The target is a DUF2283 domain-containing protein.

Target sequence: MNDEIKNYEYEDDLDILYINNNPTKQKPISNLVAGNFVIDIGETGKVLGVEIDCASKIFNFPSEQLKNLQTAKVQVMKIGNMLTLGIIITTKMKEHSFQFAIQQESNQTNKIPIASC

Starting antibody Fv, with VH and VL each numbered sequentially: VH: QVQLVESGGGVVRPGRSLRLSCAASGFTFSKADMNWVRQAPGKGLEWVAYISSDGSDKYYRDSVKGRFTISRDDSKNTLYLQMNSLRTEDTAVYYCARSLDGDKSDGLYVAELDVWGLGTTVTVSS VL: DIVMTQSPLSLSVTPGEPASISCRSSQSVKYKGVIAILDWYLQKPGHSPQLLIYLASNRASGVPDRFSGSGSGTEYTLKISRVEAEDVGVYYCMQSVQTPPTFGQGTKLEIK

Predicted complex (target, then binder):
Amino acid sequence: MNDEIKNYEYEDDLDILYINNNPTKQKPISNLVAGNFVIDIGETGKVLGVEIDCASKIFNFPSEQLKNLQTAKVQVMKIGNMLTLGIIITTKMKEHSFQFAIQQESNQTNKIPIASC
Amino acid sequence: QVQLVESGGGVVRPGRSLRLSCAASGFTFSKADMNWVRQAPGKGLEWVAYISSDGSDKYYRDSVKGRFTISRDDSKNTLYLQMNSLRTEDTAVYYCARSLDGDKSDGLYVAELDVWGLGTTVTVSS
Amino acid sequence: DIVMTQSPLSLSVTPGEPASISCRSSQSVKYKGVIAILDWYLQKPGHSPQLLIYLASNRASGVPDRFSGSGSGTEYTLKISRVEAEDVGVYYCMQSVQTPPTFGQGTKLEIK
């Protein structure tokens, strides 16, 4: 199989999935931590990438399927004071979609899934 | 404690006008996008109009465009719907509803309608 | 305009049993092909509508976890794992990926 430059990496020992969304290679200046998500923020306020801790639990996937991802995409959208995170992954030639709403500015508890591994 | 209360409904003849008001409380009205949604008797929900939090963007369903005007007065925490040239098919319960601010740069104006008013009834009949 | 079609239009469920309502759109409701902008609302008898599910699968504040949403592309489903008497009413799906936002025609849920 010819190697291609992948925008994702799965650390199976740690069950961590990282998805890169930084084609312009902006410098990360901060991050947003919400449950099992760490979102990298660039100089222009753009989301540069997303780390998902305990990814097999968050996606309800066996870690073996995450080791064999074919593609991964992240799309970010703001709705109100929420940052909406859309993730599409492909494994076994099948596409899987996930959406998470992350509260940016609130006194209320974040409502995203939280998992331990 | 977040609340929307509509008023101004009534019975009118075709061709006449009504102005609906929606009093908002329990949230920062000036930061909210606002909508009107209607429901004809025994029918489903129908979106009518939208106004952005700063008032710069307004959108209407095609059947009311040119007849209805959505507006807001942030000093009074009040949303309005001016309804001119009313027709019998405008007969409905009218709800005001708050929506979250979408990503307008990508054409997303109306997000989820997370707060709804109690409704006010408009009847247009001869 | 995106046409939203619900099925069934009416269902009658024994308390404690599951219920499933589907919503089909005439075209994709996914923002940039990824984020489904589809909501579910419940209108209880004599009340105004209330938000249940937003962004296809996220429960609104105060909504019990027996409600769940799923789907992709043009087909979306609301499931109630164990129907309770307070769940009666009319359920509507709505897309807001493009203007005008459009609702499904509604699904009336009753208790047997």
């Amino acid at each position: 199989m010819n190697d291609e430059i992948k925008n994702y990496e799965y650390e199976d020992d740690l069950d961590i999935l990282y998805i890169n969304n930084n084609p312009t290679k902006q410098k990360p200046i901060s991050n947003l931590v919400a449950g099992n998500f760490v979102i990298d923020i660039g100089e222009t306020g753009k989301v540069l990438g997303v780390e998902i801790d305990c990814a097999s639990k968050i996606f309800n996937f066996p870690s073996e399927q995450l080791k064999n991802l074919q593609t991964a995409k992240v799309q970010v959208m703001k709705i109100g004071n929420m940052l909406t995170l859309g993730i599409i992954i492909t494994t076994k030639m099948k596409e899987h979609s996930f959406q998470f709403a992350i509260q940016q500015e609130s006194n209320q508890t974040n409502k995203i899934p939280i998992a331990s591994c | 404690q977040v609340q929307l209360v509509e008023s101004g409904g009534g019975v009118v003849r075709p061709g006449r006008s009504l102005r609906l008001s929606c009093a908002a409380s329990g949230f920062t009205f000036s930061k909210a996008d606002m909508n009107w949604v209607r429901q004809a008797p025994g029918k489903g929900l129908e979106w009518v109009a939208y106004i952005s939090s700063d008032g710069s963007d307004k959108y209407y369903r095609d059947s009311v465009k040119g007849r209805f005007t959505i507006s807001r007065d942030d000093s009074k925490n009040t949303l309005y719907l001016q309804m001119n040239s009313l027709r019998t098919e405008d007969t409905a319960v009218y709800y005001c509803a708050r929506s979250l601010d979408g990503d307008k740069s990508d054409g997303l104006y109306v997000a989820e309608l997370d707060v709804w008013g109690l409704g006010t009834t408009v009847t247009v009949s001869s | 305009d995106i046409v939203m079609t619900q099925s069934p239009l009416s269902l009658s469920v024994t308390p404690g049993e599951p219920a499933s309502i589907s919503c089909r759109s005439s075209q994709s409701v996914k923002y940039k092909g990824v984020i489904a902008i589809l909501d579910w609302y419940l209108q209880k008898p004599g009340h105004s509508p209330q938000l249940l599910i937003y962004l296809a699968s996220n429960r609104a504040s105060g909504v019990p976890d027996r409600f769940s949403g799923s789907g992709s592309g043009t087909e979306y489903t609301l499931k109630i794992s164990r129907v309770e008497a307070e769940d009666v009413g009319v359920y509507y799906c709505m897309q807001s990926v493009q203007t005008p936002p459009t609702f499904g025609q509604g699904t009336k849920l009753e208790i047997k």

All structures and outcomes described here are computed predictions, and none has been tested by experiment.

## Variant 1: VL L55I

What does VL L55I do to binding?

Prediction: It reduces binding.

In the starting design, L55 in CDR-L2 lies against target T84 and makes a backbone hydrogen bond to target Q99. Isoleucine is just as hydrophobic but branches closer to the backbone, so shape may be the problem. The variant cannot be placed reliably on the target, which leaves that idea unconfirmed. The starting design remains the incumbent, the best so far.

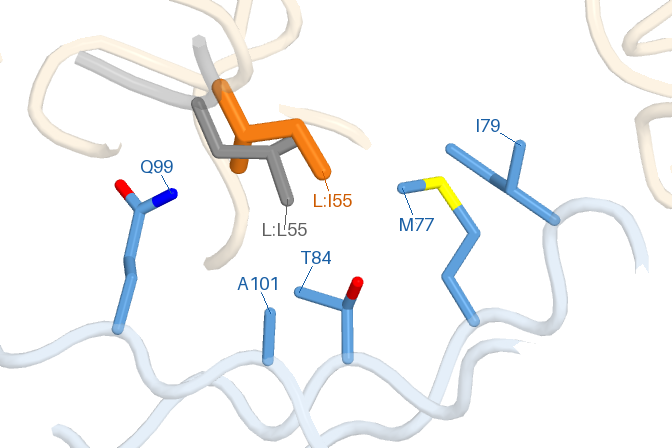
VL L55I near target M77, T84 and Q99, with the old side chain in gray, the new one in orange and target residues in blue. Dashes in these pictures mark polar contacts in a single prediction; the text counts only contacts that most of the models share.

## Variant 2: VL I35R

Would VL I35R hurt the binder's grip on the target?

Prediction: Yes, it would weaken binding greatly.

I35 in CDR-L1 nestles against target Q75, M77, T84 and G86, all in strands. Glycine has no side chain, so G86 probably leaves a hollow that suits a compact hydrophobic group better than a long, charged arginine. No dependable pose emerges, and the incumbent stays.

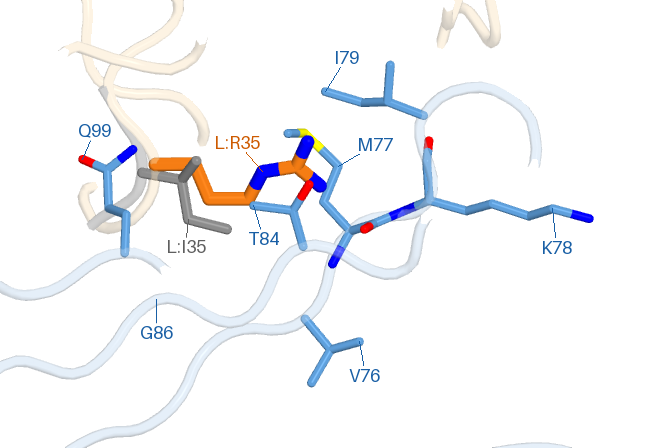
VL I35R laid onto the earlier design's pose, near target M77, T84, G86 and Q99.

## Variant 3: VL Y31L/A56L

Would swapping the incumbent for VL Y31L/A56L improve our hit?

Prediction: Yes, an improvement.

In CDR-L1, Y31 touches target Q75 and M77, whereas leucine reaches only M77. In CDR-L2, A56 has no lasting contact, whereas the longer leucine meets target Q99. Elsewhere, VL I35 gains a backbone hydrogen bond to target Q75, and VH L108 leaves target M77. The added packing at VL 56 could outweigh the loss at VL 31, but this comparison cannot separate them. Both substitutions carry forward.

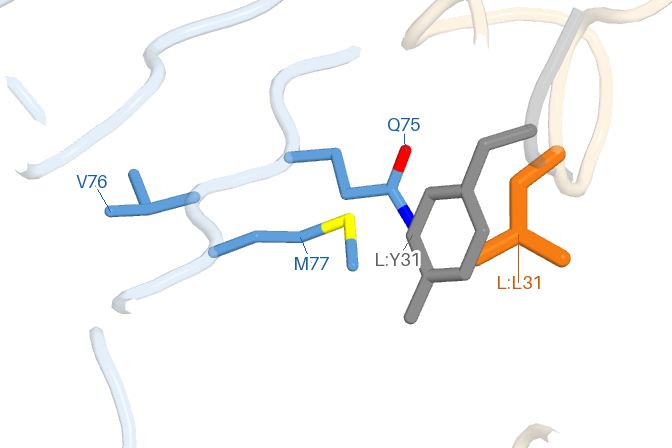
VL Y31L beside target Q75, V76 and M77.

## Variant 4: VL I35T

Is binding to the target worse or better with VL I35T?

Prediction: Much worse.

In the incumbent, VL I35 is surrounded by target Q75, V76, M77, T84, G86 and Q99. Threonine branches as isoleucine does, but it is smaller and carries a hydroxyl, so it probably fills this site poorly and costs more to bury. There is no trustworthy pose to check this against. The incumbent holds.

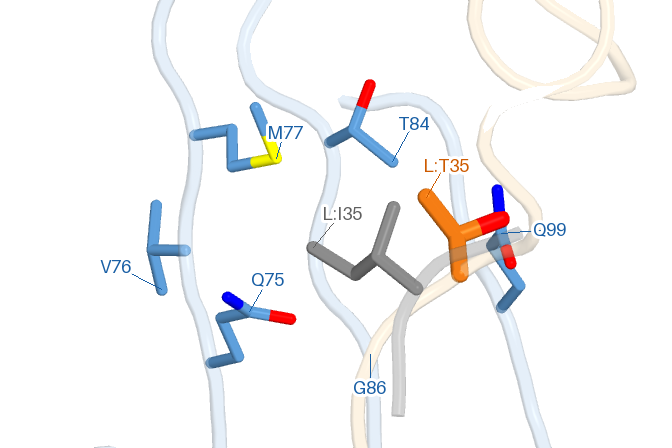
VL I35T overlaid on the earlier design's pose, among target Q75, M77, T84 and G86.

## Variant 5: VL K30R

Does the VL K30R variant lose affinity for the target?

Prediction: No, it gains affinity.

K30 in CDR-L1 hydrogen-bonds to target S97. Arginine keeps that bond and the positive charge, and also rests against target I88, perhaps because its flat guanidinium group offers more surface.

The pose shifts too. VL S57 now hydrogen-bonds to the backbone of target Q99, and VL S72 and G73 bond to target E95, while VH D103 and K104 lose contact with target K78 and I79, respectively. The benefit may therefore be spread across the interface. K30R joins the incumbent.

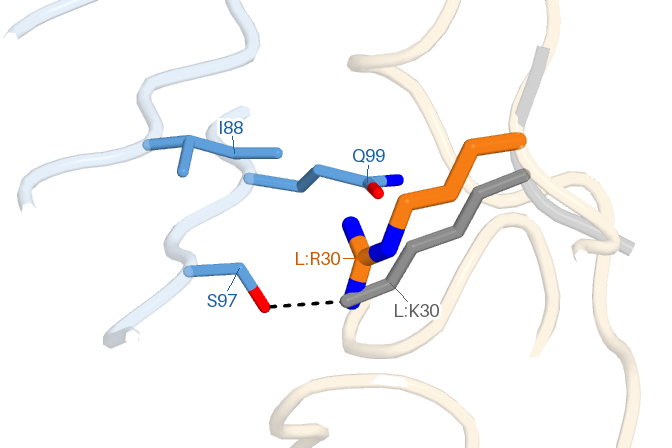
VL K30R with target I88, S97 and Q99.

## Variant 6: VL I35N

Hypothetically, would VL I35N make this binder worse or better?

Prediction: Far worse.

VL I35 still sits among target Q75, M77, T84, G86 and Q99. Asparagine brings a polar amide that needs hydrogen-bond partners, and the variant finds no convincing placement. As with arginine and threonine, the likely cause is the loss of a well-fitted hydrocarbon side chain. Isoleucine stays.

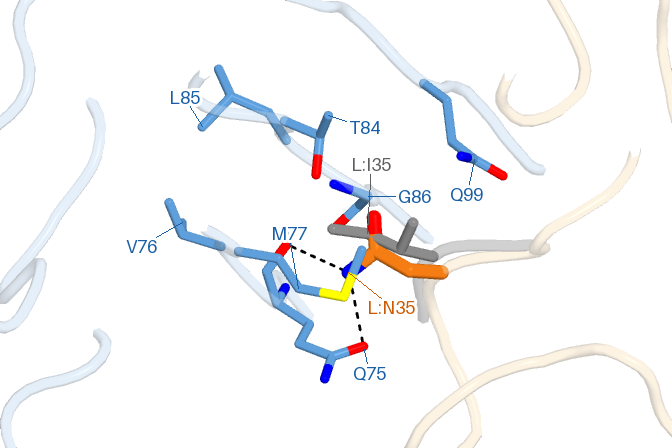
VL I35N amid target Q75, M77, T84, G86 and Q99.

## Variant 7: VL I35Y/R59Y

What is the binding consequence of VL I35Y/R59Y?

Prediction: Sharply reduced binding.

R59 in CDR-L2 has no stable target contact in the incumbent, while I35 is closely surrounded. The modelled complex is too uncertain to assign contacts to either tyrosine. A bulky ring may not fit at VL 35, in keeping with the other substitutions there, although R59Y could contribute. Neither is kept.

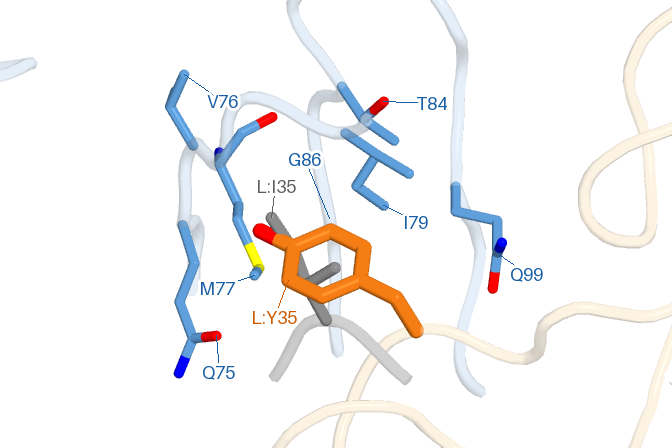
VL I35Y near target Q75, M77, T84, G86 and Q99.

## Variant 8: VL L31Y

Would VL L31Y loosen the binder's hold on the target?

Prediction: No, it would improve it.

Restoring the starting tyrosine lets this CDR-L1 position touch target Q75 as well as M77. A broad aromatic ring plausibly covers this strand surface better than leucine does. VL K32 also returns to target Q75 and VH A111 to target I79, although some hydrogen bonds disappear, including that between VL R30 and target S97.

Tyrosine carries forward alongside VL R30 and L56. In hindsight, A56L probably drove the gain in variant 3, though that comparison predates K30R.

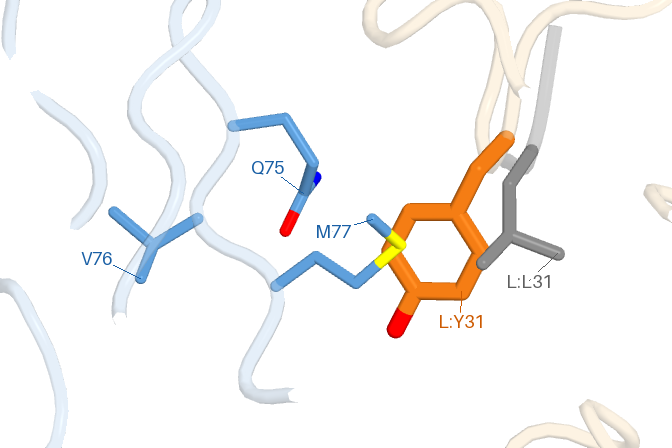
VL L31Y beside target Q75, V76 and M77.

## Variant 9: VL V34I/P100R

Would replacing the incumbent with VL V34I/P100R give a better binder?

Prediction: No, a setback.

V34 in CDR-L1 contacts target K73, Q75, G86, I87 and I88. The larger isoleucine keeps most of these, trading I87 for V74. At VL 100 in CDR-L3, neither proline nor arginine engages the target consistently.

CDR-L1 regains some hydrogen bonds, but VH L100 and A111 lose target I79, and VH L108 loses target M77. Either substitution might be disturbing CDR-H3 packing indirectly. The incumbent is unchanged.

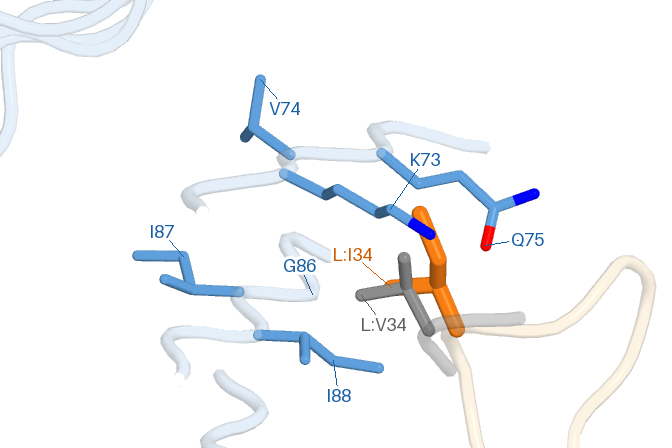
VL V34I with target K73, V74, Q75, G86, I87 and I88.

## Variant 10: VL K32S/A36E

Is binding better or worse with VL K32S/A36E?

Prediction: Worse, by a wide margin.

Both positions lie in CDR-L1. K32 rests against target Q75, which the short serine only grazes. E36 retains alanine's backbone hydrogen bond to target Q99 and adds a hydrogen bond to target S97, while VL R30 forms a salt bridge with target E95.

Against that, packing is lost between VH A111 and target I79, VL Y54 and target M82, and VL L55 and target M77. The new polar contacts apparently do not repay these hydrophobic losses, though neither substitution can be blamed alone. Both are dropped.

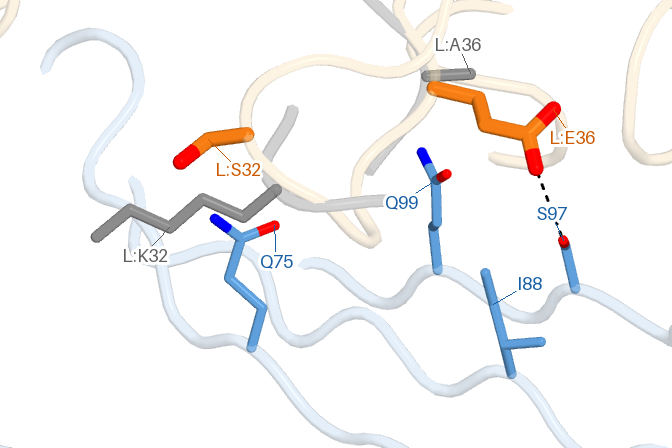
VL K32S/A36E near target Q75, I88, S97 and Q99.

## Variant 11: VL G33L

Does VL G33L cost the binder affinity?

Prediction: Yes, a great deal is lost.

G33 in CDR-L1 only brushes target I88, and leucine does no more, so local contacts do not explain the result. Glycine permits backbone angles that leucine disfavors, and the loop may depend on them. The pose does move, with VH L100, D101 and L108 losing their contacts with target I79, G80 and M77, respectively. The incumbent keeps its glycine.

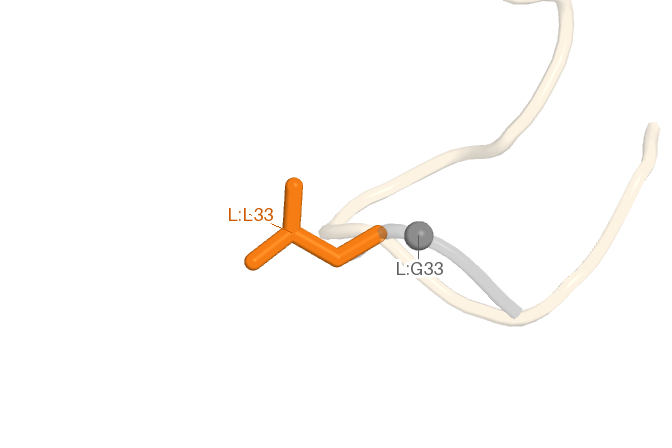
VL G33L, with no target residue near enough to be drawn.

## Variant 12: VH D101G/E112L

Hypothetically, would VH D101G/E112L make binding worse or better?

Prediction: Better.

Both positions are in CDR-H3. D101 makes a backbone-to-backbone hydrogen bond with target G80, which glycine gives up, only skimming target I79, M82 and E105. E112 hardly reaches target I79, whereas leucine settles against it. VH V110 also meets target I79 in place of VH A111, and VH L100 gains target M82.

Shedding acidic side chains and adding a leucine plausibly suits this hydrophobic patch, and glycine may help the loop adjust. Their separate effects are unknown, and both enter the incumbent.

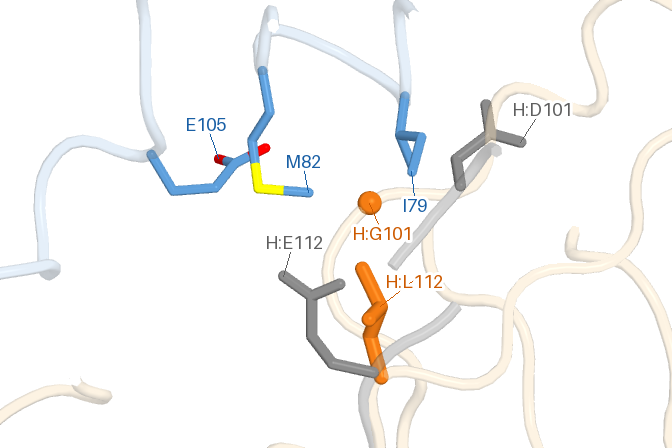
VH D101G/E112L near target I79, M82 and E105, with the old binder laid onto the new pose.

## Variant 13: VH L100F/L113M

How does VH L100F/L113M affect binding?

Prediction: Binding is essentially unaltered.

In CDR-H3, L100 leans on target M82, and phenylalanine reaches target I79 as well. Neither leucine nor methionine at VH 113 makes a persistent contact. The extra reach brings no clear benefit, perhaps because VH V110 and L112 already cover target I79. The incumbent is retained.

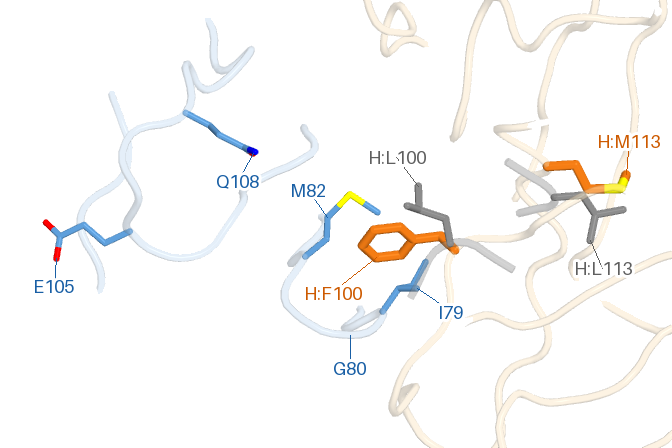
VH L100F/L113M with target I79, G80, M82, E105 and Q108.

## Variant 14: VL Y31W

Would VL Y31W hurt the binder's grip on the target?

Prediction: No, binding should hold about steady.

Tryptophan keeps this CDR-L1 position against target M77 but lacks tyrosine's contact with target Q75. Elsewhere, VL S57 regains its hydrogen bond to the backbone of target Q99. Leucine also touches only M77 yet fares worse than tyrosine, so an aromatic ring may matter more than the Q75 contact itself. Tyrosine stays.

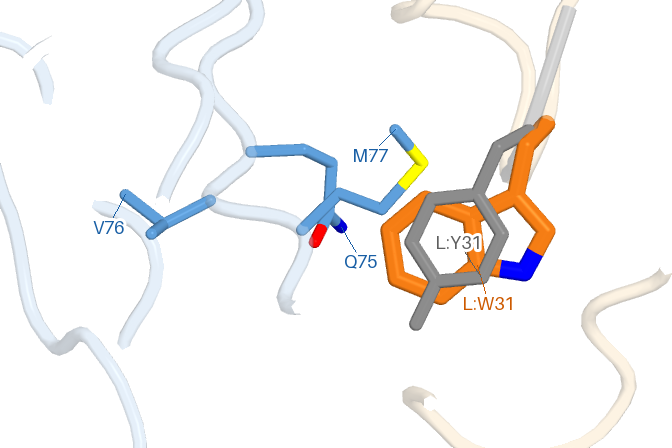
VL Y31W beside target Q75, V76 and M77.

## The resulting design

The best design overall is variant 12, which differs from the start by VH D101G/E112L and VL K30R/A56L. It is predicted to bind far better than the starting design, and its interface is modelled with confidence.

Final sequence: VH: QVQLVESGGGVVRPGRSLRLSCAASGFTFSKADMNWVRQAPGKGLEWVAYISSDGSDKYYRDSVKGRFTISRDDSKNTLYLQMNSLRTEDTAVYYCARSLGGDKSDGLYVALLDVWGLGTTVTVSS VL: DIVMTQSPLSLSVTPGEPASISCRSSQSVRYKGVIAILDWYLQKPGHSPQLLIYLLSNRASGVPDRFSGSGSGTEYTLKISRVEAEDVGVYYCMQSVQTPPTFGQGTKLEIK

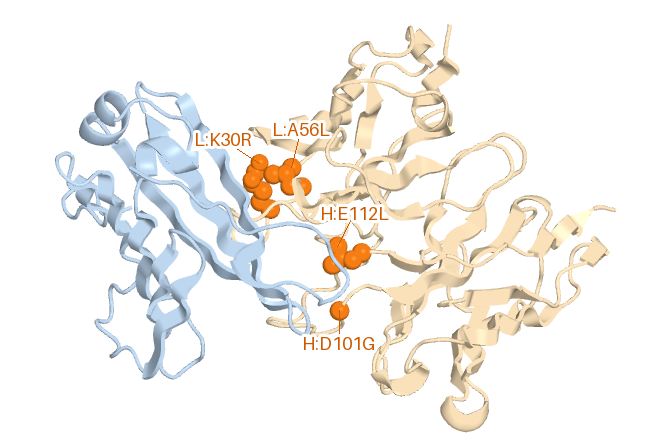
The whole final complex, with the target in pale blue, the binder in pale orange and the side chains that differ from the start as orange spheres.

## What this target wants from a binder

The predictions favor close packing of CDR-L1 against the target's strands, around Q75, M77, T84, G86 and I88. At its center is VL I35, where a compact hydrophobic side chain appears essential. Around it they favor arginine over lysine at VL 30, an aromatic ring at VL 31 and glycine at VL 33. The best design also keeps VL K32, V34 and A36, although these are varied only in pairs with other substitutions.

Target Q99 takes backbone hydrogen bonds from VL A36 and L55, and packing from VL L56. Leucine is preferred to isoleucine at VL 55 and probably helps at VL 56. Over target M77, I79 and M82, the predictions favor a hydrophobic, less acidic CDR-H3, with VH L108, V110, L112 and either leucine or phenylalanine at VH 100.

They argue against polar, charged or bulky replacements at VL 35, against a large side chain at VL 33, and against gaining hydrogen bonds in CDR-L1 at the expense of broad hydrophobic packing on target M77 and I79.